A three-helix minibinder on a cyclic nucleotide-binding domain protein

The target is a cyclic nucleotide-binding domain-containing protein from the bacterium Thiothrix lacustris. The face considered here is built mostly from helices, and it poses a mixed chemical problem. Greasy side chains (F47, L88, V91, V92, L95, V99, L102) form a surface that should be covered, while charged ones of both signs (D48, R77, E89, R93, D96, R100) lie among and around them. A binder must bury the first group without leaving the second unanswered. All structures and all binding effects described here are computed, not measured.

Target sequence: MADIGEISDRFYLVIGGAVKLLHVEGEREFEVGQVEPGGLVGEMSFFDRQPRTVRLKARRSGVRLLEINRQMYNRLRIAEPYIATNLLEFVVRSLDYLVRHLSDENAKLHKQVTGLGYR

The binder is a 65-residue protein of three helices. Helix 2 and helix 3 face the target, joined by a short loop. In the starting design, leucines and isoleucines of helix 2 lie on the greasy surface, and D22, R36, K51 and R62 pair with target residues of opposite charge. This design is the first reference; a variant replaces it only when its predicted binding is better.

Starting binder: MSALERVRAAARSIESPQDLDDWLVYVIPDLIGIARSGGSEEAAREAREVKEEALRILEEVRRRQ

The first variant combines four changes, L20S, L24Y and P29I on helix 2 and L55F on helix 3. If you make them together in this binder, predicted binding to the target goes down. In the reference, L20 touches the target's T85, L24 its L88, P29 its D48, and L55 its V92 and R93. The variant's placement on the target is too uncertain for its new contacts to be read. A likely contributor is L20S, which puts a small polar side chain where a greasy one was, but the four changes cannot be separated. The reference stays.

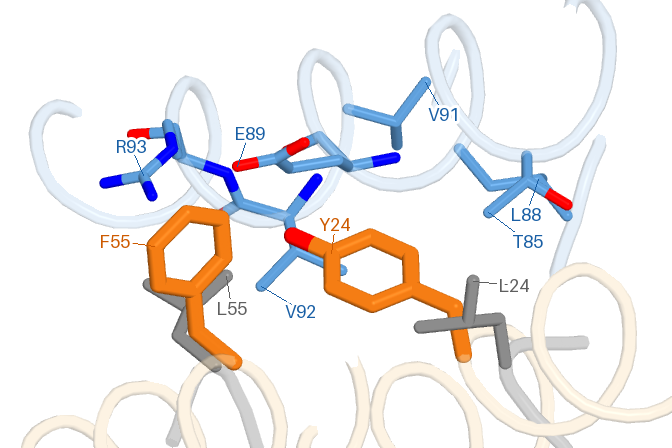
L24Y and L55F laid onto the earlier design's pose, near target residues L88, V92 and R93, with old side chains gray, new ones orange and the target's residues blue. Each close-up shows one of several predicted models, with close polar atoms joined by dashes; the text counts only contacts that most of the models share.

Next come D22F, V25S and I32M on helix 2, with E41A at the start of helix 3. The verdict on this set is reduced binding, as predicted. D22 forms a salt bridge with the target's R77, V25 rests on L88, and I32 reaches M44, D48 and L95; E41 has no steady contact. Again the variant's pose is not reliable enough to show what replaces them. Phenylalanine cannot pair with an arginine's charge, and serine offers less greasy surface than valine, so both may contribute. The reference is unchanged.

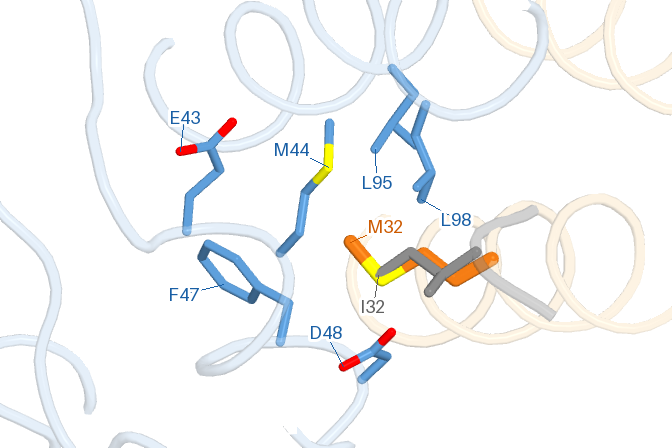
I32M beside target residues M44, D48 and L95.

Change: R36I on helix 2 with E41Q on helix 3. Predicted effect on the binder's hold on the target: looser. R36 lies along the target's M44 and forms a salt bridge with D48, whereas E41 touches nothing steadily. The variant has no dependable pose, but isoleucine carries no charge, so the pairing with D48 cannot survive. That loss is a plausible reason for the decline, though E41Q came along with it. The reference holds.

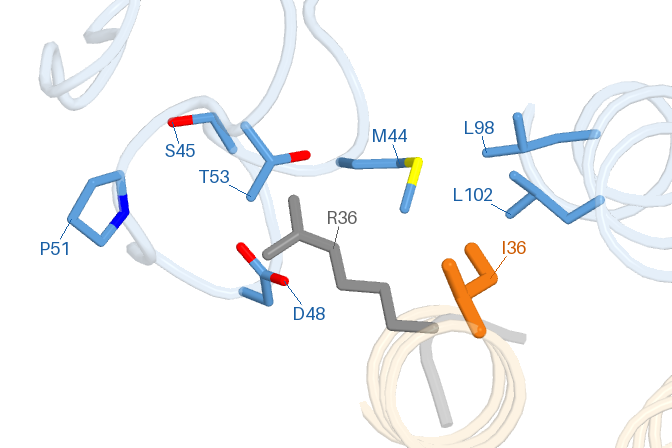
R36I laid onto the earlier design's pose, near target residues M44 and D48.

Four changes follow, P17V and D30Q on helix 2, E41A and R48Y on helix 3. For this variant, the predicted binding affinity improves. V17 keeps the contacts P17 had with the target's P81 and Y82. Positions 30 and 41 have no steady contact before or after. R48 only grazes D96 and R100, and Y48 makes no steady contact in its place. R48Y does remove a positive charge from beside the target's R100, which may help, but the contacts do not settle which change matters. All four are carried forward in the new reference.

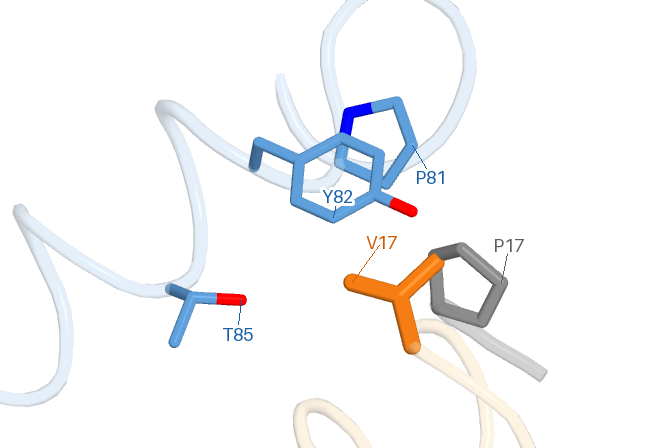
P17V beside target residues P81 and Y82.

With K51E and R62S in place, both on helix 3, predicted binding falls, and by a large margin. K51 lies against the target's D96 and forms a salt bridge with it; R62 forms a hydrogen bond to N86 and a salt bridge with E89. The variant cannot be placed with confidence. The likely reason is electrostatic: glutamate sets a negative charge facing the negative D96, and serine has no charge to offer E89. The pair does not show how the loss divides. The reference is kept.

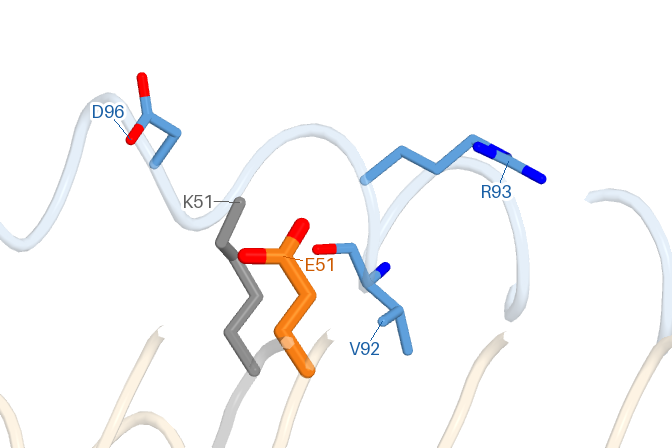
K51E beside target residues V92, R93 and D96.

V17P on helix 2 with A41K on helix 3 — call, on the predictions: no difference. Proline returns to position 17 and still touches the target's Y82, though no longer P81. K41 just reaches S103, where A41 had no steady contact, and I28 gains contact with L88. These small gains and losses may simply balance. The result also suggests that valine at position 17 is not, by itself, essential to the reference, which remains as it was.

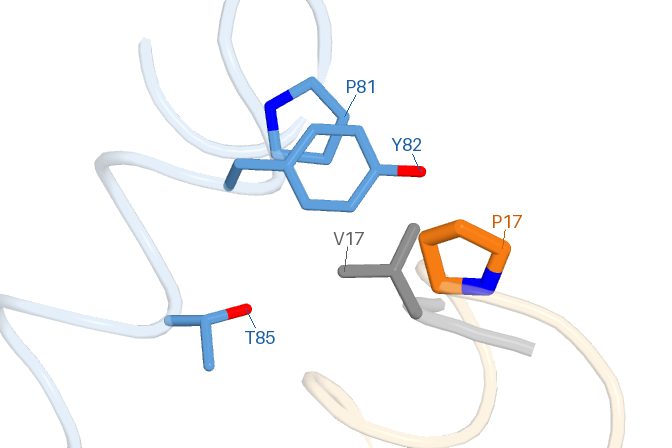
V17P beside target residues P81 and Y82.

If you make A41L and A47E in this binder, both on helix 3, predicted binding to the target goes down steeply. A41 has no steady contact, but A47 lies against the target's V99. No trustworthy pose is available for the variant. Glutamate is larger than alanine and charged, a poor match for a valine, so A47E is the more likely source of the trouble; A41L cannot be cleared, since it was not tried alone. The reference stays.

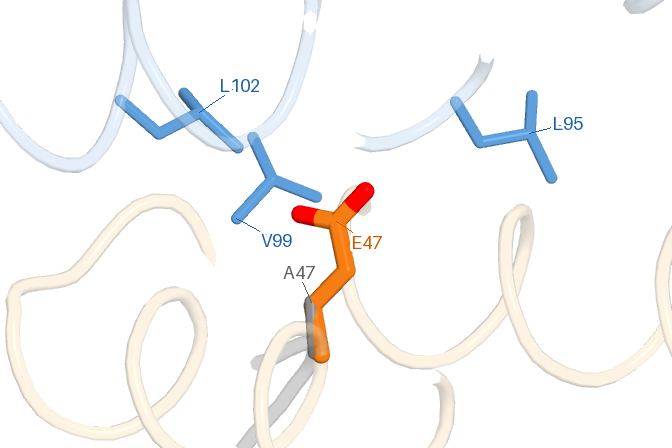
A47E laid onto the earlier design's pose, near target residues L95, V99 and L102.

The verdict on I28L and L31F, both on helix 2, is much reduced binding, again as a prediction. In the reference, I28 touches the target's F47, V91, V92 and L95, and L31 touches L95. L28 keeps the first three and gives up L95; F31 keeps L95 and adds V99. All these residues are greasy and the contact lists are nearly equal, so the contacts do not explain so large a drop. Changes of shape alone, with polarity preserved, may be costly here. The reference is unchanged.

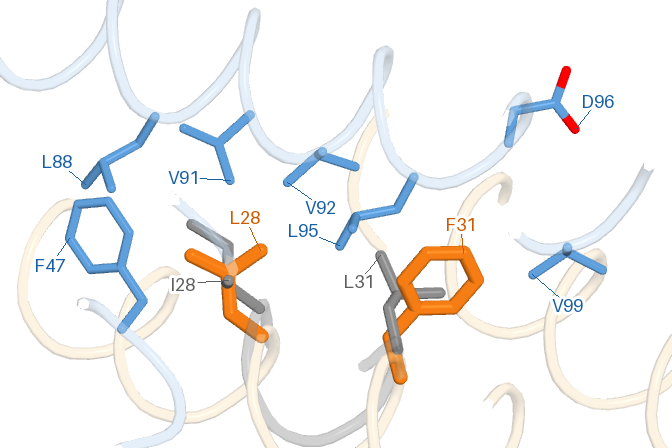
I28L and L31F among target residues F47, V91, V92, L95 and V99.

Change: L24G on helix 2 with R62L on helix 3. Predicted effect on the binder's hold on the target: far looser. L24 covers the target's T85 and L88, while R62 has its hydrogen bond to N86 and salt bridge with E89. The variant's pose is too uncertain to read. Glycine has no side chain to cover L88, and leucine cannot answer the charge of E89, so each change plausibly costs something. Their shares remain unknown. The reference holds.

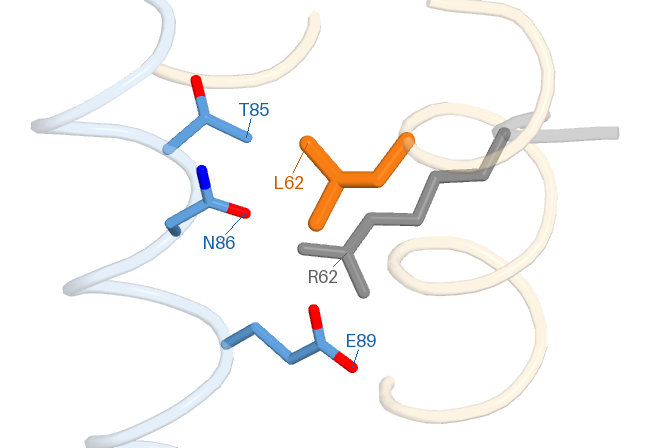
R62L beside target residues T85, N86 and E89.

I28V on helix 2 is now paired with K51N on helix 3. For this variant, the predicted binding affinity declines. V28 keeps the target's F47 and gains L88, but loses V91, V92 and L95. N51 keeps a hydrogen bond to D96 and touches L95, D96 and V99, yet the salt bridge is gone. Nearby, D21 exchanges a hydrogen bond to T85 for a salt bridge with R77. The shorter valine and the missing lysine charge are both reasonable suspects. The reference stays in place.

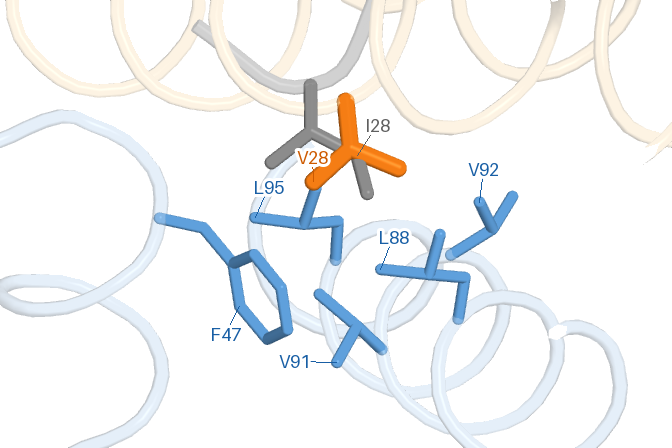
I28V among target residues F47, L88, V91, V92 and L95.

Four changes come together: V17P, L31M and I32L on helix 2, and L55R on helix 3. With them in place, predicted binding falls far. The reference has V17 on the target's P81 and Y82, L31 on L95, I32 on M44, D48 and L95, and L55 on V92 and R93. The variant's own contacts cannot be read reliably. L55R is a natural suspect, because it brings a positive charge towards the positive R93, but it is not isolated from the other three. The reference is kept.

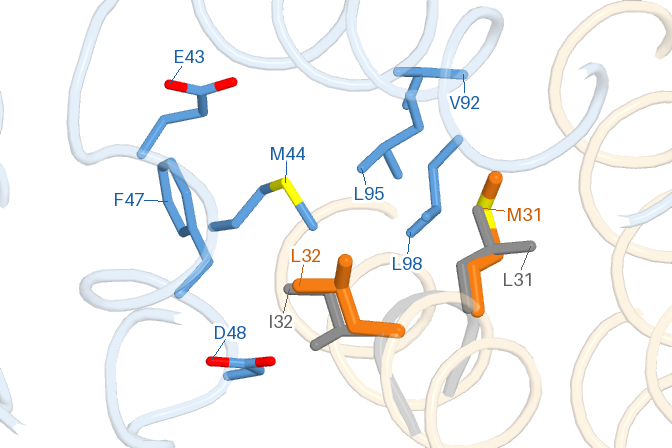
L31M and I32L among target residues M44, D48, V92 and L95.

G33K on helix 2 and G39A in the loop between helices 2 and 3 — call, on the predictions: better. K33 makes no steady contact, like the glycine before it. A39 is different: it now touches the target's L102, and its backbone forms a hydrogen bond to N106. S40 gains a backbone hydrogen bond to S103, I28 gains L88, and L31 gains V92. The added methyl group at position 39 offers L102 a little greasy surface, a likely help, though G33K may also contribute. Both changes pass into the new reference.

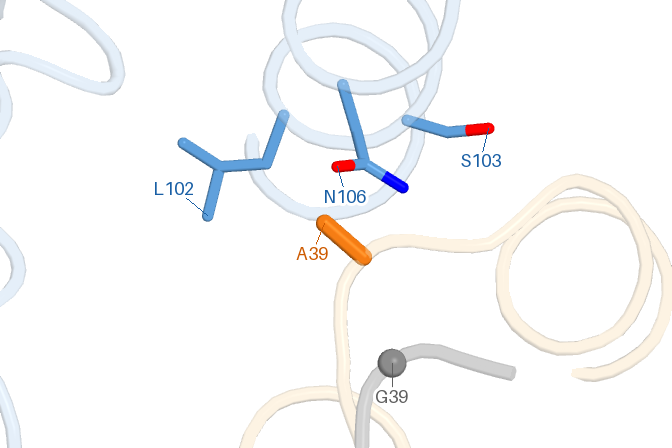
G39A beside target residues L102, S103 and N106.

If you make P29M on helix 2 and L55M on helix 3 in this binder, predicted binding to the target goes up. P29 only brushes the target's F47 and D48; M29 settles against D48. L55 touches E89 and R93, and M55 keeps both while adding V92. D21 gains a salt bridge with R77 and V27 gains contact with V92, although K51 now has the like charge of R93 close by. Methionine's long, flexible, greasy side chain may account for the wider contact at position 55. The two changes are not separated, and both join the new reference.

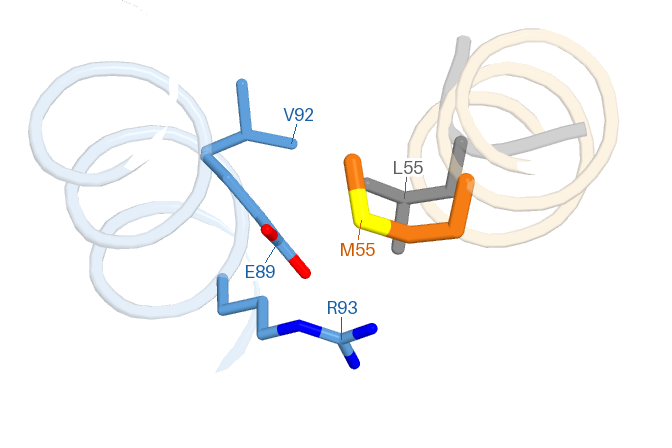
L55M beside target residues E89, V92 and R93.

The verdict on V27Y (helix 2) and A47F (helix 3) is much reduced binding, by prediction. Y27 still touches the target's V92, as V27 did. F47 of the binder touches L95, D96 and V99, where A47 touched only V99. Meanwhile D21 loses its contacts with T85 and L88, including the hydrogen bond to T85, and gains one to Y73. So more contact at position 47 comes with weaker predicted binding. Both new side chains are much bulkier, and they may disturb how the helices sit. The reference is unchanged.

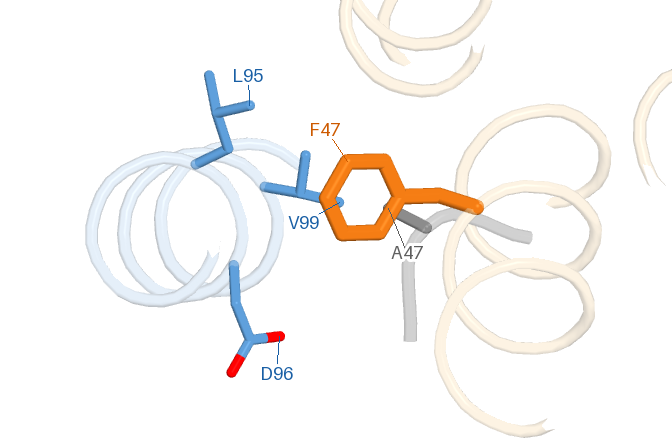
A47F beside target residues L95, D96 and V99.

Change: A39L in the loop with A43Y on helix 3. Predicted effect on the binder's hold on the target: neither tighter nor looser. L39 keeps the target's L102 and adds N106. Y43 grazes V99 just as A43 did, so its large ring brings no firm new contact. D21 also picks up A84. The extra greasy surface at position 39 seems to buy nothing further, unless A43Y hides a gain. The reference stays.

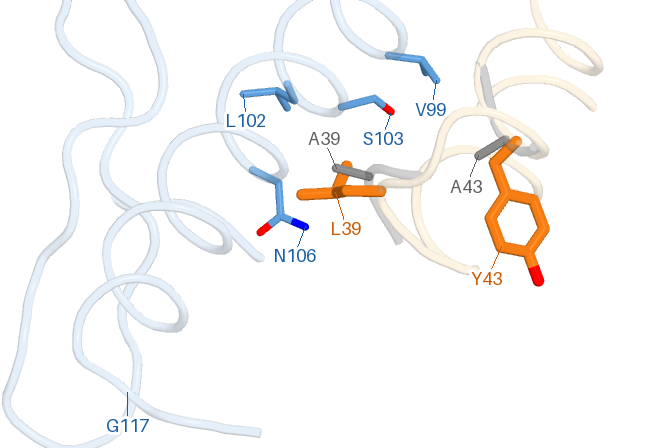
A39L and A43Y near target residues V99, L102 and N106.

L20M on helix 2 is combined with R62H on helix 3. For this variant, the predicted binding affinity holds steady. M20 rests on the target's T85 just as L20 does, one greasy side chain standing in for another. H62 is another matter: it loses the hydrogen bond to N86 and the salt bridge with E89, and merely grazes T85. The contacts do not explain why this loss goes unpunished. It does suggest that the polar links of R62 are not indispensable on their own. The reference holds.

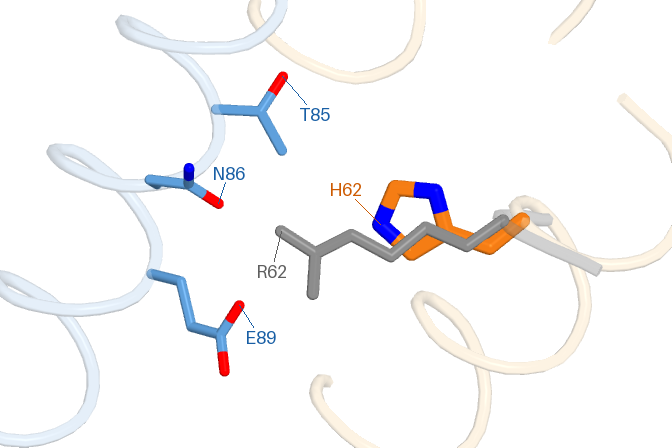
R62H beside target residues T85, N86 and E89.

With D21M and A35S in place, both on helix 2, predicted binding stays level. D21 touches the target's R77, T85 and L88, with a salt bridge to R77 and a hydrogen bond to T85. M21 gives up both polar links and T85 itself, but keeps R77 and L88 and adds P81. S35 stays against M44 as A35 did, while A44 loses its contact with R100. Greasy contact may be compensating for lost charge pairing at position 21. The reference is kept.

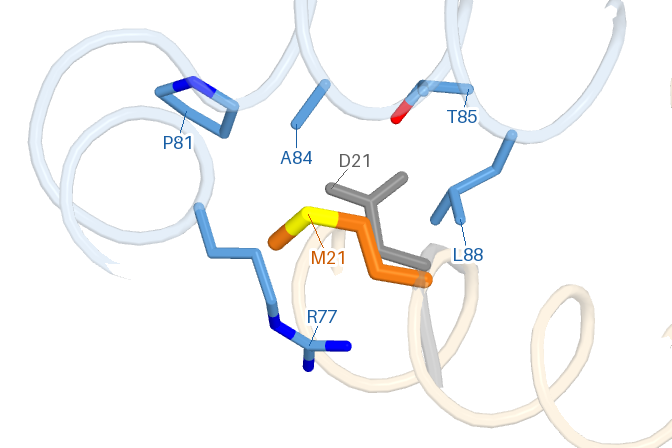
D21M among target residues R77, P81, T85 and L88.

D21N on helix 2 and A44K on helix 3 — call, on the predictions: no difference. N21 still touches the target's R77, T85 and L88 and keeps the hydrogen bond to T85. It lacks the charge for a salt bridge with R77, but its side chain gains a hydrogen bond to the backbone of P81. K44 stays against R100 and forms a salt bridge with D104. Elsewhere, A39 loses L102 and S40 loses its backbone hydrogen bond to S103. These gains and losses may offset one another, and the reference remains.

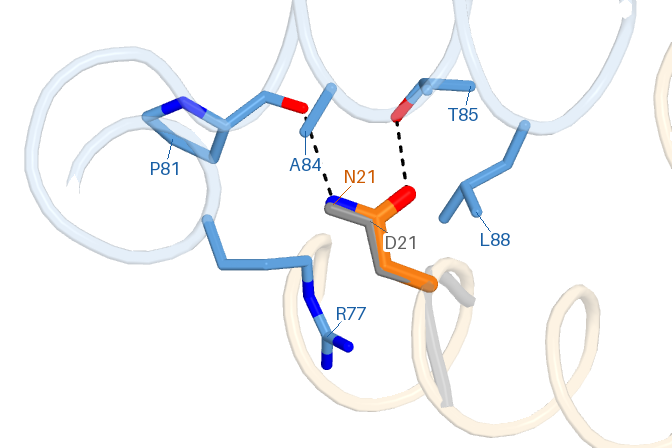
D21N among target residues R77, P81, T85 and L88.

The best design overall is therefore the reference set by P29M and L55M, which also carries P17V, D30Q, G33K, G39A, E41A and R48Y. Its predicted binding is far better than that of the starting design, and its modelled interface is confident.

Best binder: MSALERVRAAARSIESVQDLDDWLVYVIMQLIKIARSGASAEAAREAYEVKEEAMRILEEVRRRQ

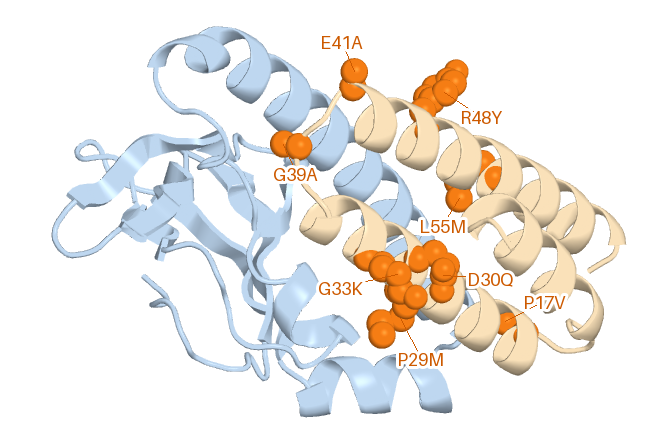
The whole complex, target pale blue and binder pale orange, with the side chains that differ from the starting design shown as orange spheres.

What this target wants, as far as the predictions go, is a greasy stripe along helix 2 framed by well-placed charges. L20, L24, V25, I28, L31 and I32 cover the target's F47, L88, V91, V92 and L95, with T85 and M44 at the edges. The predictions favor keeping these positions greasy, and often keeping the exact residue: every set that altered I28, L31 or I32 did worse, even with another greasy side chain, though never in isolation. Position 20 looks more forgiving, since methionine was accepted there.

On helix 3, position 47 faces V99 and favors a small side chain; the pairs that brought in glutamate or phenylalanine both fell far. Position 55 sits by E89, V92 and R93, where methionine came with a gain, while phenylalanine and arginine each came with losses in larger sets. In the loop, alanine at position 39 reaches L102, and leucine added nothing visible.

Among the charges, the predictions favor a lysine at position 51 opposite D96, since both glutamate and asparagine arrived with losses, and an arginine at position 36 opposite D48. D22, facing R77, is best left acidic, on the thinner evidence of one mixed set. Position 21 tolerates aspartate, asparagine or methionine. R62 is less clear: serine and leucine came with large losses, histidine with none, and each had a partner change.

The things to avoid are polar or missing side chains on the greasy stripe, bulk or charge against V99, and a charge facing its own kind at D96. A longer contact list is no guarantee either, as the phenylalanine at position 47 shows.